Student: A phenylalanine sits amid the helices of this site, with small residues nearby and acidic ones around the edges. The target is a tail assembly chaperone from an unclassified Amycolatopsis, possibly just one domain of it: MAVKTFKVAARRAGSSKKKADVPFKLTGDSTIYHINGETSGDALAVLSAEFAQAEDAKDNVKLTSAFLEMLQAMFTEDTYRALTAKIRTGKLAIDELTPVIEWAVEELSGRPTTSQSA

The starting design is a three-helix minibinder of 87 residues: SLTEEERRKEARRILLFVAWMVLILYLLFLEAVEKGNKAKARYLARLAEKMYDGYEERYEEVEEPTERERRRRRRLRSMMEEARRLA

Computed backbone of the complex, before any changes:
């Protein structure tokens, strides 16, 4: 029995098309953080469906886990670790990420006509 | 077991997570609409509506919402009204 092979787009290794983790900063913090430019809106949609299942079950542990997976997808690994470390040690209140989350989703979901600016 | 204060803090944190998911689903819905992907847009609108219902149930259990929480709720409601018009 032959194994079916499907072509997938080559996406890698030394590609000049690599886009572009998007930098950002937080007021009073000298660290430069990055949005993971490789994450797609499709990936966010899949993770959102997992979150919806956890909410249907009213499972707060799974809701928290699914949300953290969303953050892990949105940010580069170094940024995810740095932000979660600050939250864990009380140096950043989790609600302070709200505008970052809003902006990051717009950057990752495609090309919103309002995202450019100065 | 959690104290009453710890339960209130957890409830507000989860309310925030659910609020963020409504926002994320709304933004992904708008993208699907802009790209003409009607099936994806319909699916995302259904997920957003279910998530919004969960958000409202949790919001009603919060005593004395902060001004930030009240503003966020108004914004999410406006987004859901827009999603219903576009769907």

How are its mutants judged?

Tutor: Each is compared with the parent, the best design so far. All structures and binding outcomes here are computed, not measured.

Student: Take F17L/L28S/E57D. On the binder's first helix, Phe17 rests against target Phe51, Thr64, Phe67 and Ile94, and Leu28 against target Gly41, Leu44 and Ala45. On its second, Glu57 pairs with target Lys58.

Tutor: This mutant scores below the parent. Asp57 keeps the salt bridge, but Leu17 reaches only target Phe67 and Ser28 finds no steady partner. Lost hydrophobic packing is the likely cost.

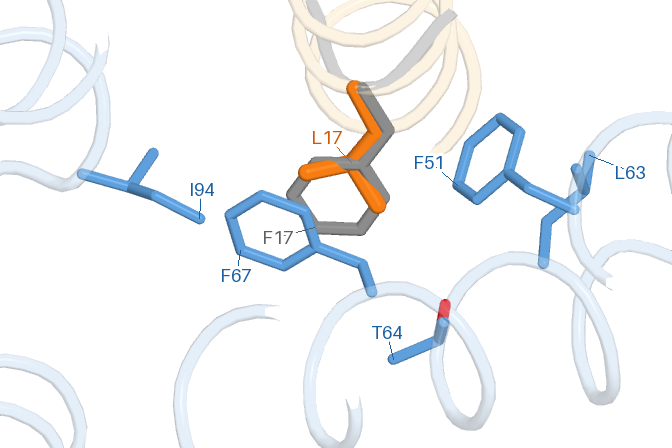
F17L beside target Phe51, Phe67 and Ile94, with the old side chain gray, the new one orange and target residues blue. Each close-up shows one of several predicted models, with close polar atoms joined by dashes; only those that persist from model to model count as bonds in the text.

Student: What about L28G/K50N/R58K/R68K? Besides Leu28, it replaces binder Lys50, Arg58 and third-helix Arg68, which pair with target Asp56, Glu55 and Asp95, respectively.

Tutor: The predicted loss is large. No reliable binding pose emerges, so new contacts cannot be read. Removing the Leu28 side chain may contribute, but nothing isolates it.

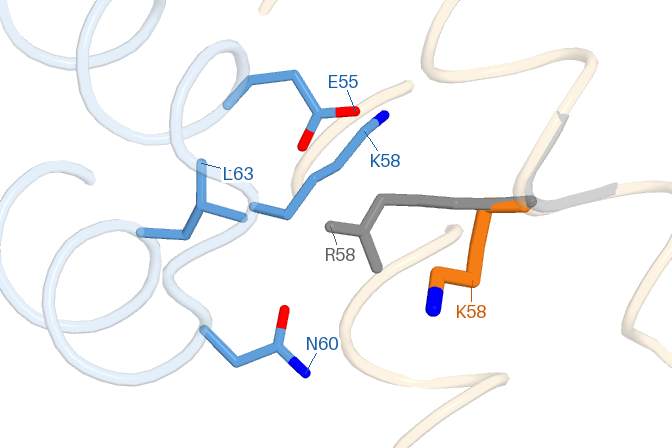
R58K laid onto the parent's pose, near target Glu55, Lys58 and Asn60.

Student: And I14L/Y43I/M51F/E57D? Binder Ile14 touches target Asn60 and Leu63, Tyr43 grazes target Ala49, and Met51 lies against target Phe51, Ala52 and Glu55.

Tutor: It is predicted to bind worse. Binder Leu14 and Phe51 keep the old partners, but Ile43 and Asp57 have none, and binder Leu47 leaves target Ala49. The added ring may fit poorly between the helices.

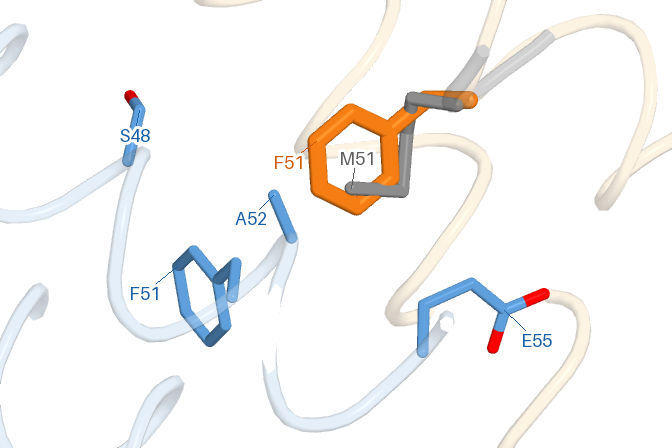
M51F beside target Phe51, Ala52 and Glu55.

Student: E10Q/I14L/L30K/M51V revisits two of those positions. Binder Glu10 only brushes target Asn60, and Leu30 has no stable contact.

Tutor: This scores above the parent and replaces it. Gln10 and Lys30 lack steady partners, Leu14 keeps target Asn60, and Val51 keeps target Ala52. Meanwhile binder Met21, Leu27 and Leu28 gain target Phe67, Glu102 and Val105, respectively. Perhaps the smaller valine lets the first helix settle closer, though the credit belongs to the set.

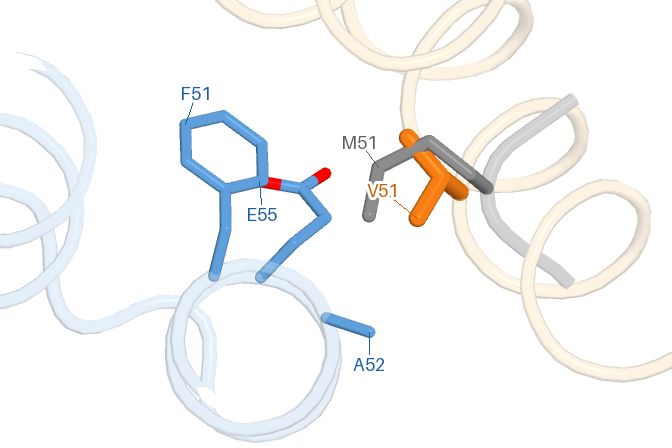
M51V beside target Phe51, Ala52 and Glu55.

Student: In E4P/L25I/E60A, binder Leu25 touches target Ser48, while Glu4 and Glu60 sit off the interface.

Tutor: A predicted gain makes this the new parent. Ile25 stays on target Ser48, Pro4 and Ala60 remain unengaged, and binder Leu47 adds target Ser48 and Ala52. That snugger packing may help, but its source is unclear.

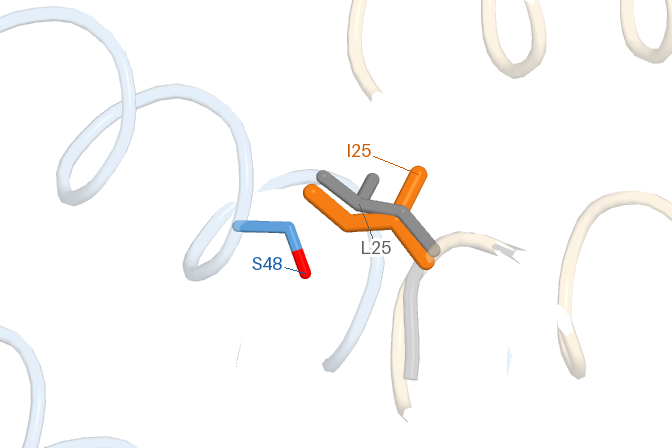
L25I beside target Ser48.

Student: What does L47A do alone? Binder Leu47 now covers target Ser48, Ala49 and Ala52.

Tutor: It is predicted to be deleterious. Ala47 merely skims target Ala52, although binder Tyr43 and Leu44 pick up nearby packing. These small target residues probably need a longer side chain to reach them.

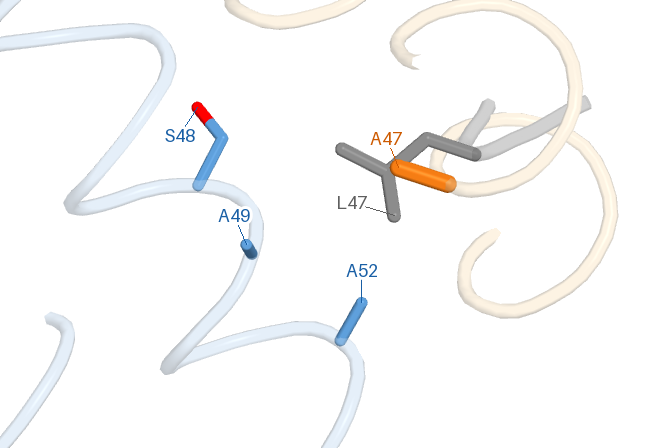
L47A opposite target Ser48, Ala49 and Ala52.

Student: Consider F17Y/K35E/R58N. Phe17 occupies its hydrophobic patch, and binder Lys35 grazes target Ser109. Binder Arg58 pairs with target Glu55 and hydrogen-bonds to target Asn60, close to the like-charged target Lys58.

Tutor: The mutant is predicted to bind worse. Tyr17 loses target Ile94, Glu35 has no partner, and Asn58 hardly reaches target Glu55. Binder Glu57 also ends up near that acid, so repulsion may compound the lost salt bridge.

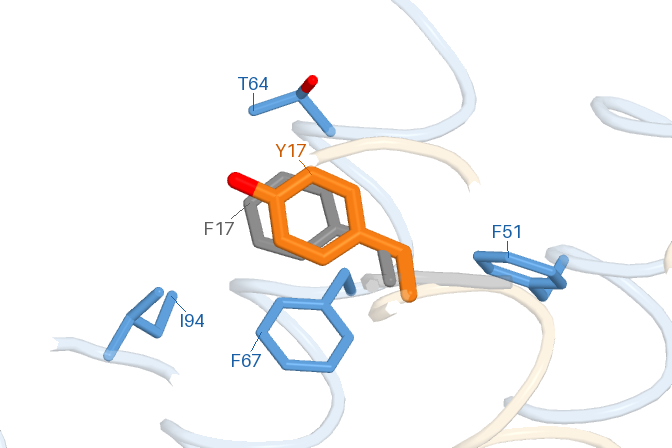
F17Y among target Phe51, Thr64, Phe67 and Ile94.

Student: M21I/E57F/R58P changes both charged neighbors on the second helix, plus binder Met21, which nestles among target Ser48, Phe51, Phe67 and Met70.

Tutor: It scores far below the parent. Ile21 loses target Phe67, and both salt bridges disappear, with neither Phe57 nor Pro58 holding a contact. Proline may also distort the helix.

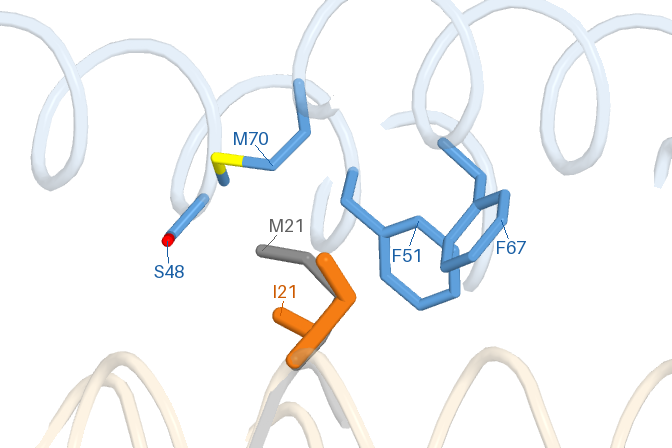
M21I among target Ser48, Phe51, Phe67 and Met70.

Student: How about L14T/F17Y/L44D/R68K? Alongside Phe17 and Arg68, it changes binder Leu14, on target Asn60, and binder Leu44, lightly touching target Ala45.

Tutor: That is a predicted loss. Tyr17 keeps all the phenylalanine's partners this time, and Lys68 still pairs with target Asp95. However, Thr14 makes only glancing contact, Asp44 makes none, and binder Leu27 and Leu28 lose some packing. Added polarity may suit this face poorly.

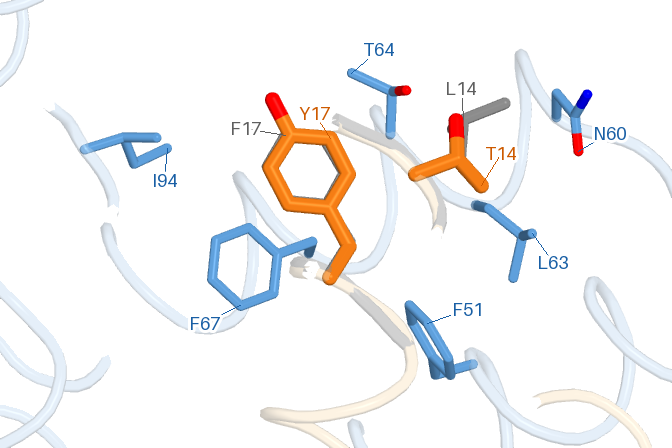
F17Y and L14T near target Phe51, Asn60, Leu63 and Phe67.

Student: L47A/R68K/R72T combines the alanine with replacements of the binder arginines that pair with target Asp95.

Tutor: It scores below the parent. Ala47 again barely reaches target Ala52, Lys68 keeps its bridge, and Thr72 loses contact. Since L47A alone is predicted to be deleterious, the arginines' share is uncertain.

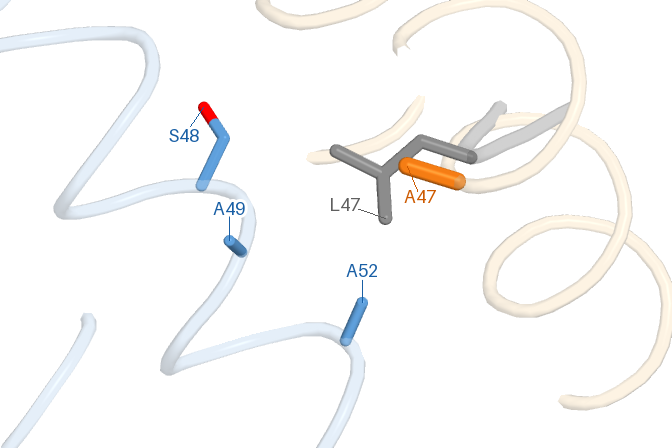
L47A facing target Ser48, Ala49 and Ala52.

Student: And L28F by itself? Binder Leu28 sits between target Gly41, Leu44, Ala45 and Val105.

Tutor: It is predicted to bind much worse. The ring gains target Leu108 and Ser109 but leaves Ala45. This pocket apparently demands a particular shape, and extra reach does not compensate.

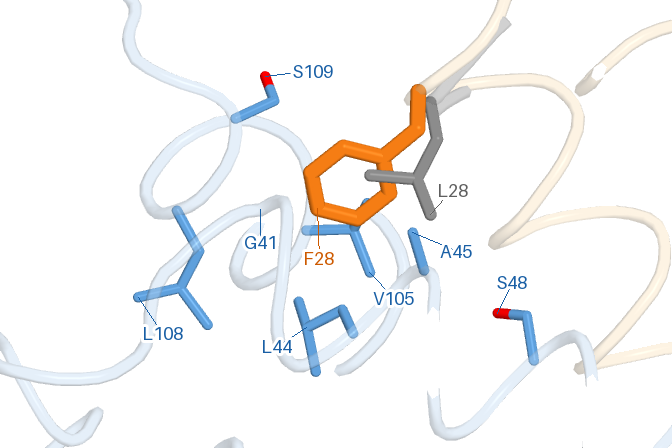
L28F among target Gly41, Leu44, Ala45, Val105, Leu108 and Ser109.

Student: N37D alters a binder loop residue with no lasting target contact.

Tutor: It is predicted to be neutral, and the parent stays. Asp37 is equally unengaged, so its charge probably matters little.

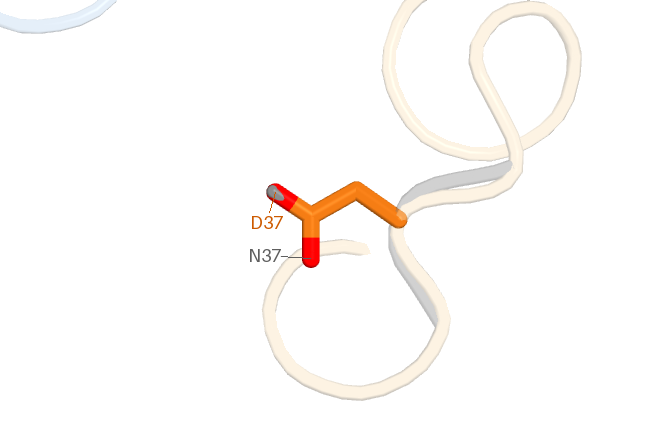
N37D, with no target residue close enough to be drawn.

Student: What of L47I/G54E/E57D? Besides Leu47 and Glu57, it replaces binder Gly54, which just brushes target Glu55 and Lys58.

Tutor: The result is a predicted loss. Ile47 retains only target Ala49. Glu54 pairs with target Lys58 but presses against the like-charged target Glu55, while binder Asp57 and Arg58 make no salt bridges. Binder Lys50 pairs with target Asp56, which apparently cannot offset the thinner packing and repulsion.

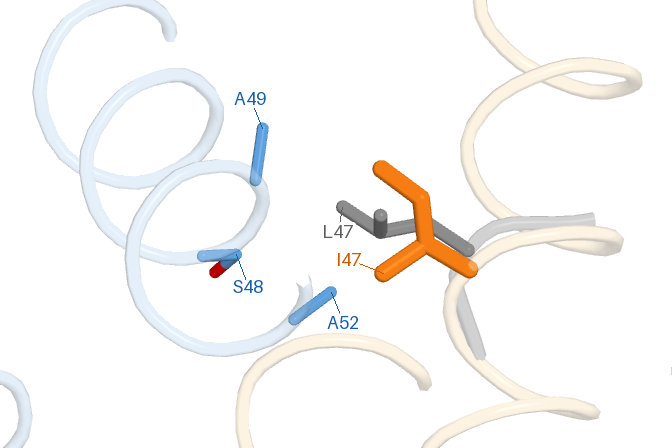
L47I beside target Ser48, Ala49 and Ala52.

Student: In L16N/L28I/R75H, binder Leu16 leans on target Ile94 and Asp95, Leu28 fills its pocket, and third-helix Arg75 pairs with target Glu102.

Tutor: This is predicted to be deleterious. Asn16 hydrogen-bonds to target Asp95 but abandons Ile94, Ile28 keeps only target Leu44 and Ala45, and His75 loses the bridge. A new hydrogen bond seems insufficient repayment.

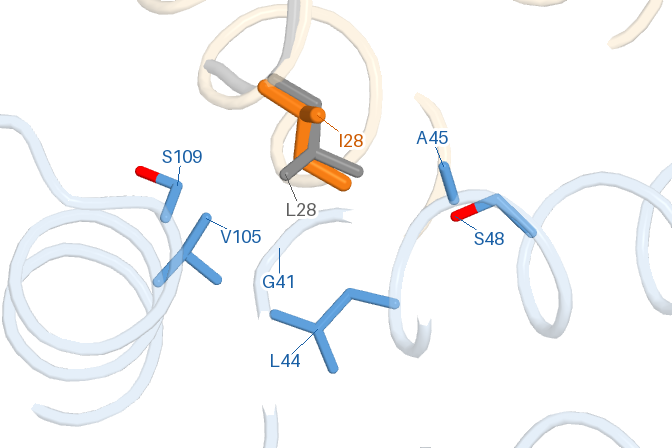
L28I near target Gly41, Leu44, Ala45 and Val105.

Student: Does V18S matter? Binder Val18 rests on target Phe51.

Tutor: It scores about level with the parent, which stays. Ser18 only grazes target Phe51 and Glu55, and binder Arg58 loses its hydrogen bond to target Asn60. Both contacts look dispensable.

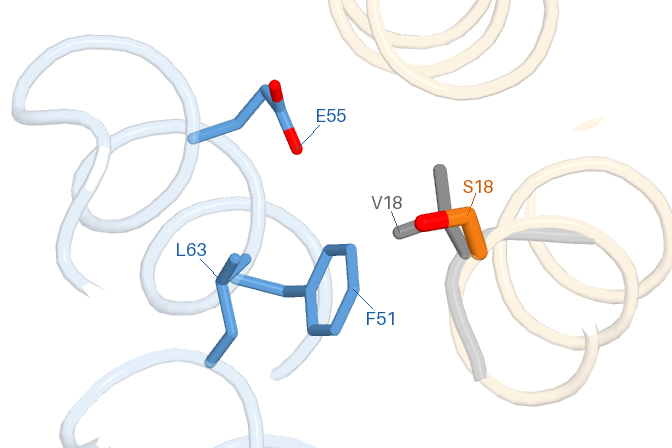
V18S near target Phe51, Glu55 and Leu63.

Student: What about W20I? Binder Trp20 spreads over target Phe67, Ile94, Leu97, Thr98 and Ile101, and hydrogen-bonds to Thr98.

Tutor: It is predicted to bind better and becomes the parent. Ile20 touches only target Phe67 and Ile101, without the hydrogen bond. The contacts do not explain the gain; possibly tryptophan is too bulky for this groove.

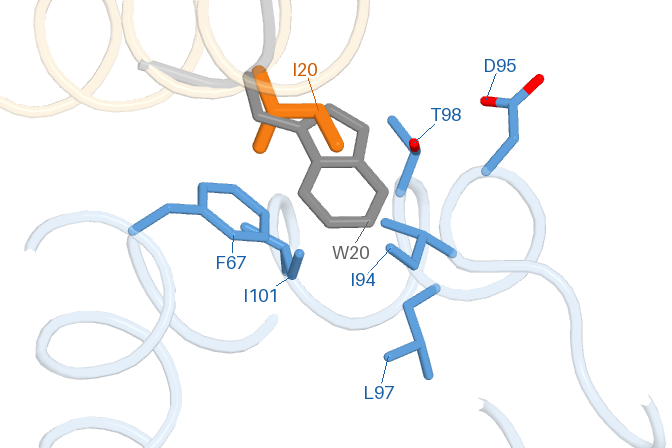
W20I among target Phe67, Ile94, Leu97, Thr98 and Ile101.

Student: V18Y/L27I/E31M/E57D revisits Val18 and Glu57. Binder Leu27 lies on target Glu102 and Val105, and Glu31 on target Ser109.

Tutor: The predicted effect is neutral, leaving the parent in place. Tyr18 adds target Leu63 and a hydrogen bond to target Glu55, and Ile27 adds target Glu106. But Met31 makes only light contacts, binder Arg58 loses its bridge, and Asp57 sits near target Glu55. Gains and losses may cancel.

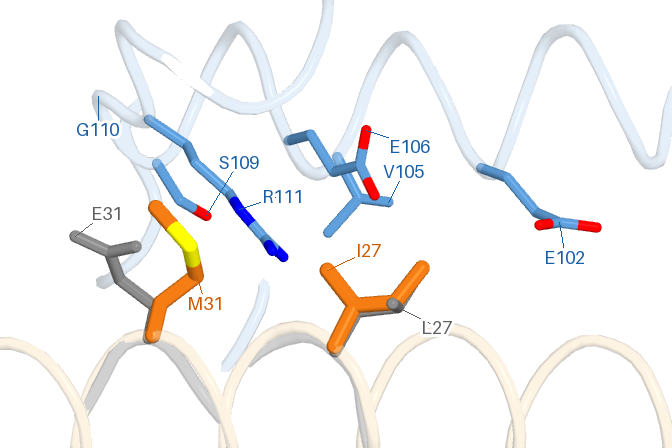
L27I and E31M beside target Glu102, Val105, Glu106 and Ser109.

Student: And L28M/R58N/R72A? That changes the pocket leucine and the binder arginines paired with target Glu55 and Asp95.

Tutor: It scores well below the parent, a large predicted loss. Met28 holds target Leu44 and Ala45 but loses Gly41 and Val105, and neither Asn58 nor Ala72 can form a salt bridge. Packing and charge pairing probably both suffer.

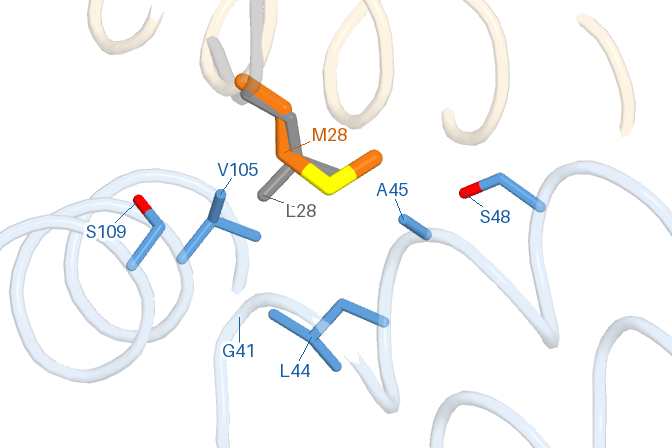
L28M near target Gly41, Leu44, Ala45 and Val105.

Student: Which design is best overall?

Tutor: The one carrying E4P/E10Q/I14L/W20I/L25I/L30K/M51V/E60A, which has a confidently modelled interface and is predicted to bind far better than the start: SLTPEERRKQARRLLLFVAIMVLIIYLLFKEAVEKGNKAKARYLARLAEKVYDGYEERYAEVEEPTERERRRRRRLRSMMEEARRLA

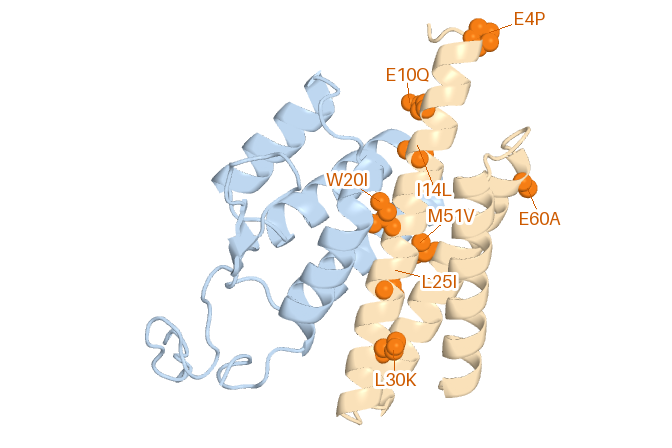
The final complex, with the target pale blue, the binder pale orange and side chains that differ from the start as orange spheres.

Student: So what does this target want?

Tutor: The predictions favor a hydrophobic first helix with well-fitted side chains. Binder Phe17 and Met21 meet target Phe51 and Phe67, while binder Ile20 and Ile24 lie against target Ile101. Single replacements give the firmest evidence: isoleucine over tryptophan at binder position 20, leucine over phenylalanine at 28, and leucine over alanine at 47. Valine at binder position 51 and isoleucine at 25 are supported only in combination.

Around that core, the predictions favor keeping binder Arg58, Arg68, Arg72 and Arg75 opposite target Glu55, Asp95 and Glu102, and binder Glu57 opposite target Lys58, though none is tested alone. Binder positions 18 and 37 look tolerant. The changes to avoid are replacing Leu28, shortening Leu47, making the packing face polar and, more tentatively, crowding target Glu55 with acids.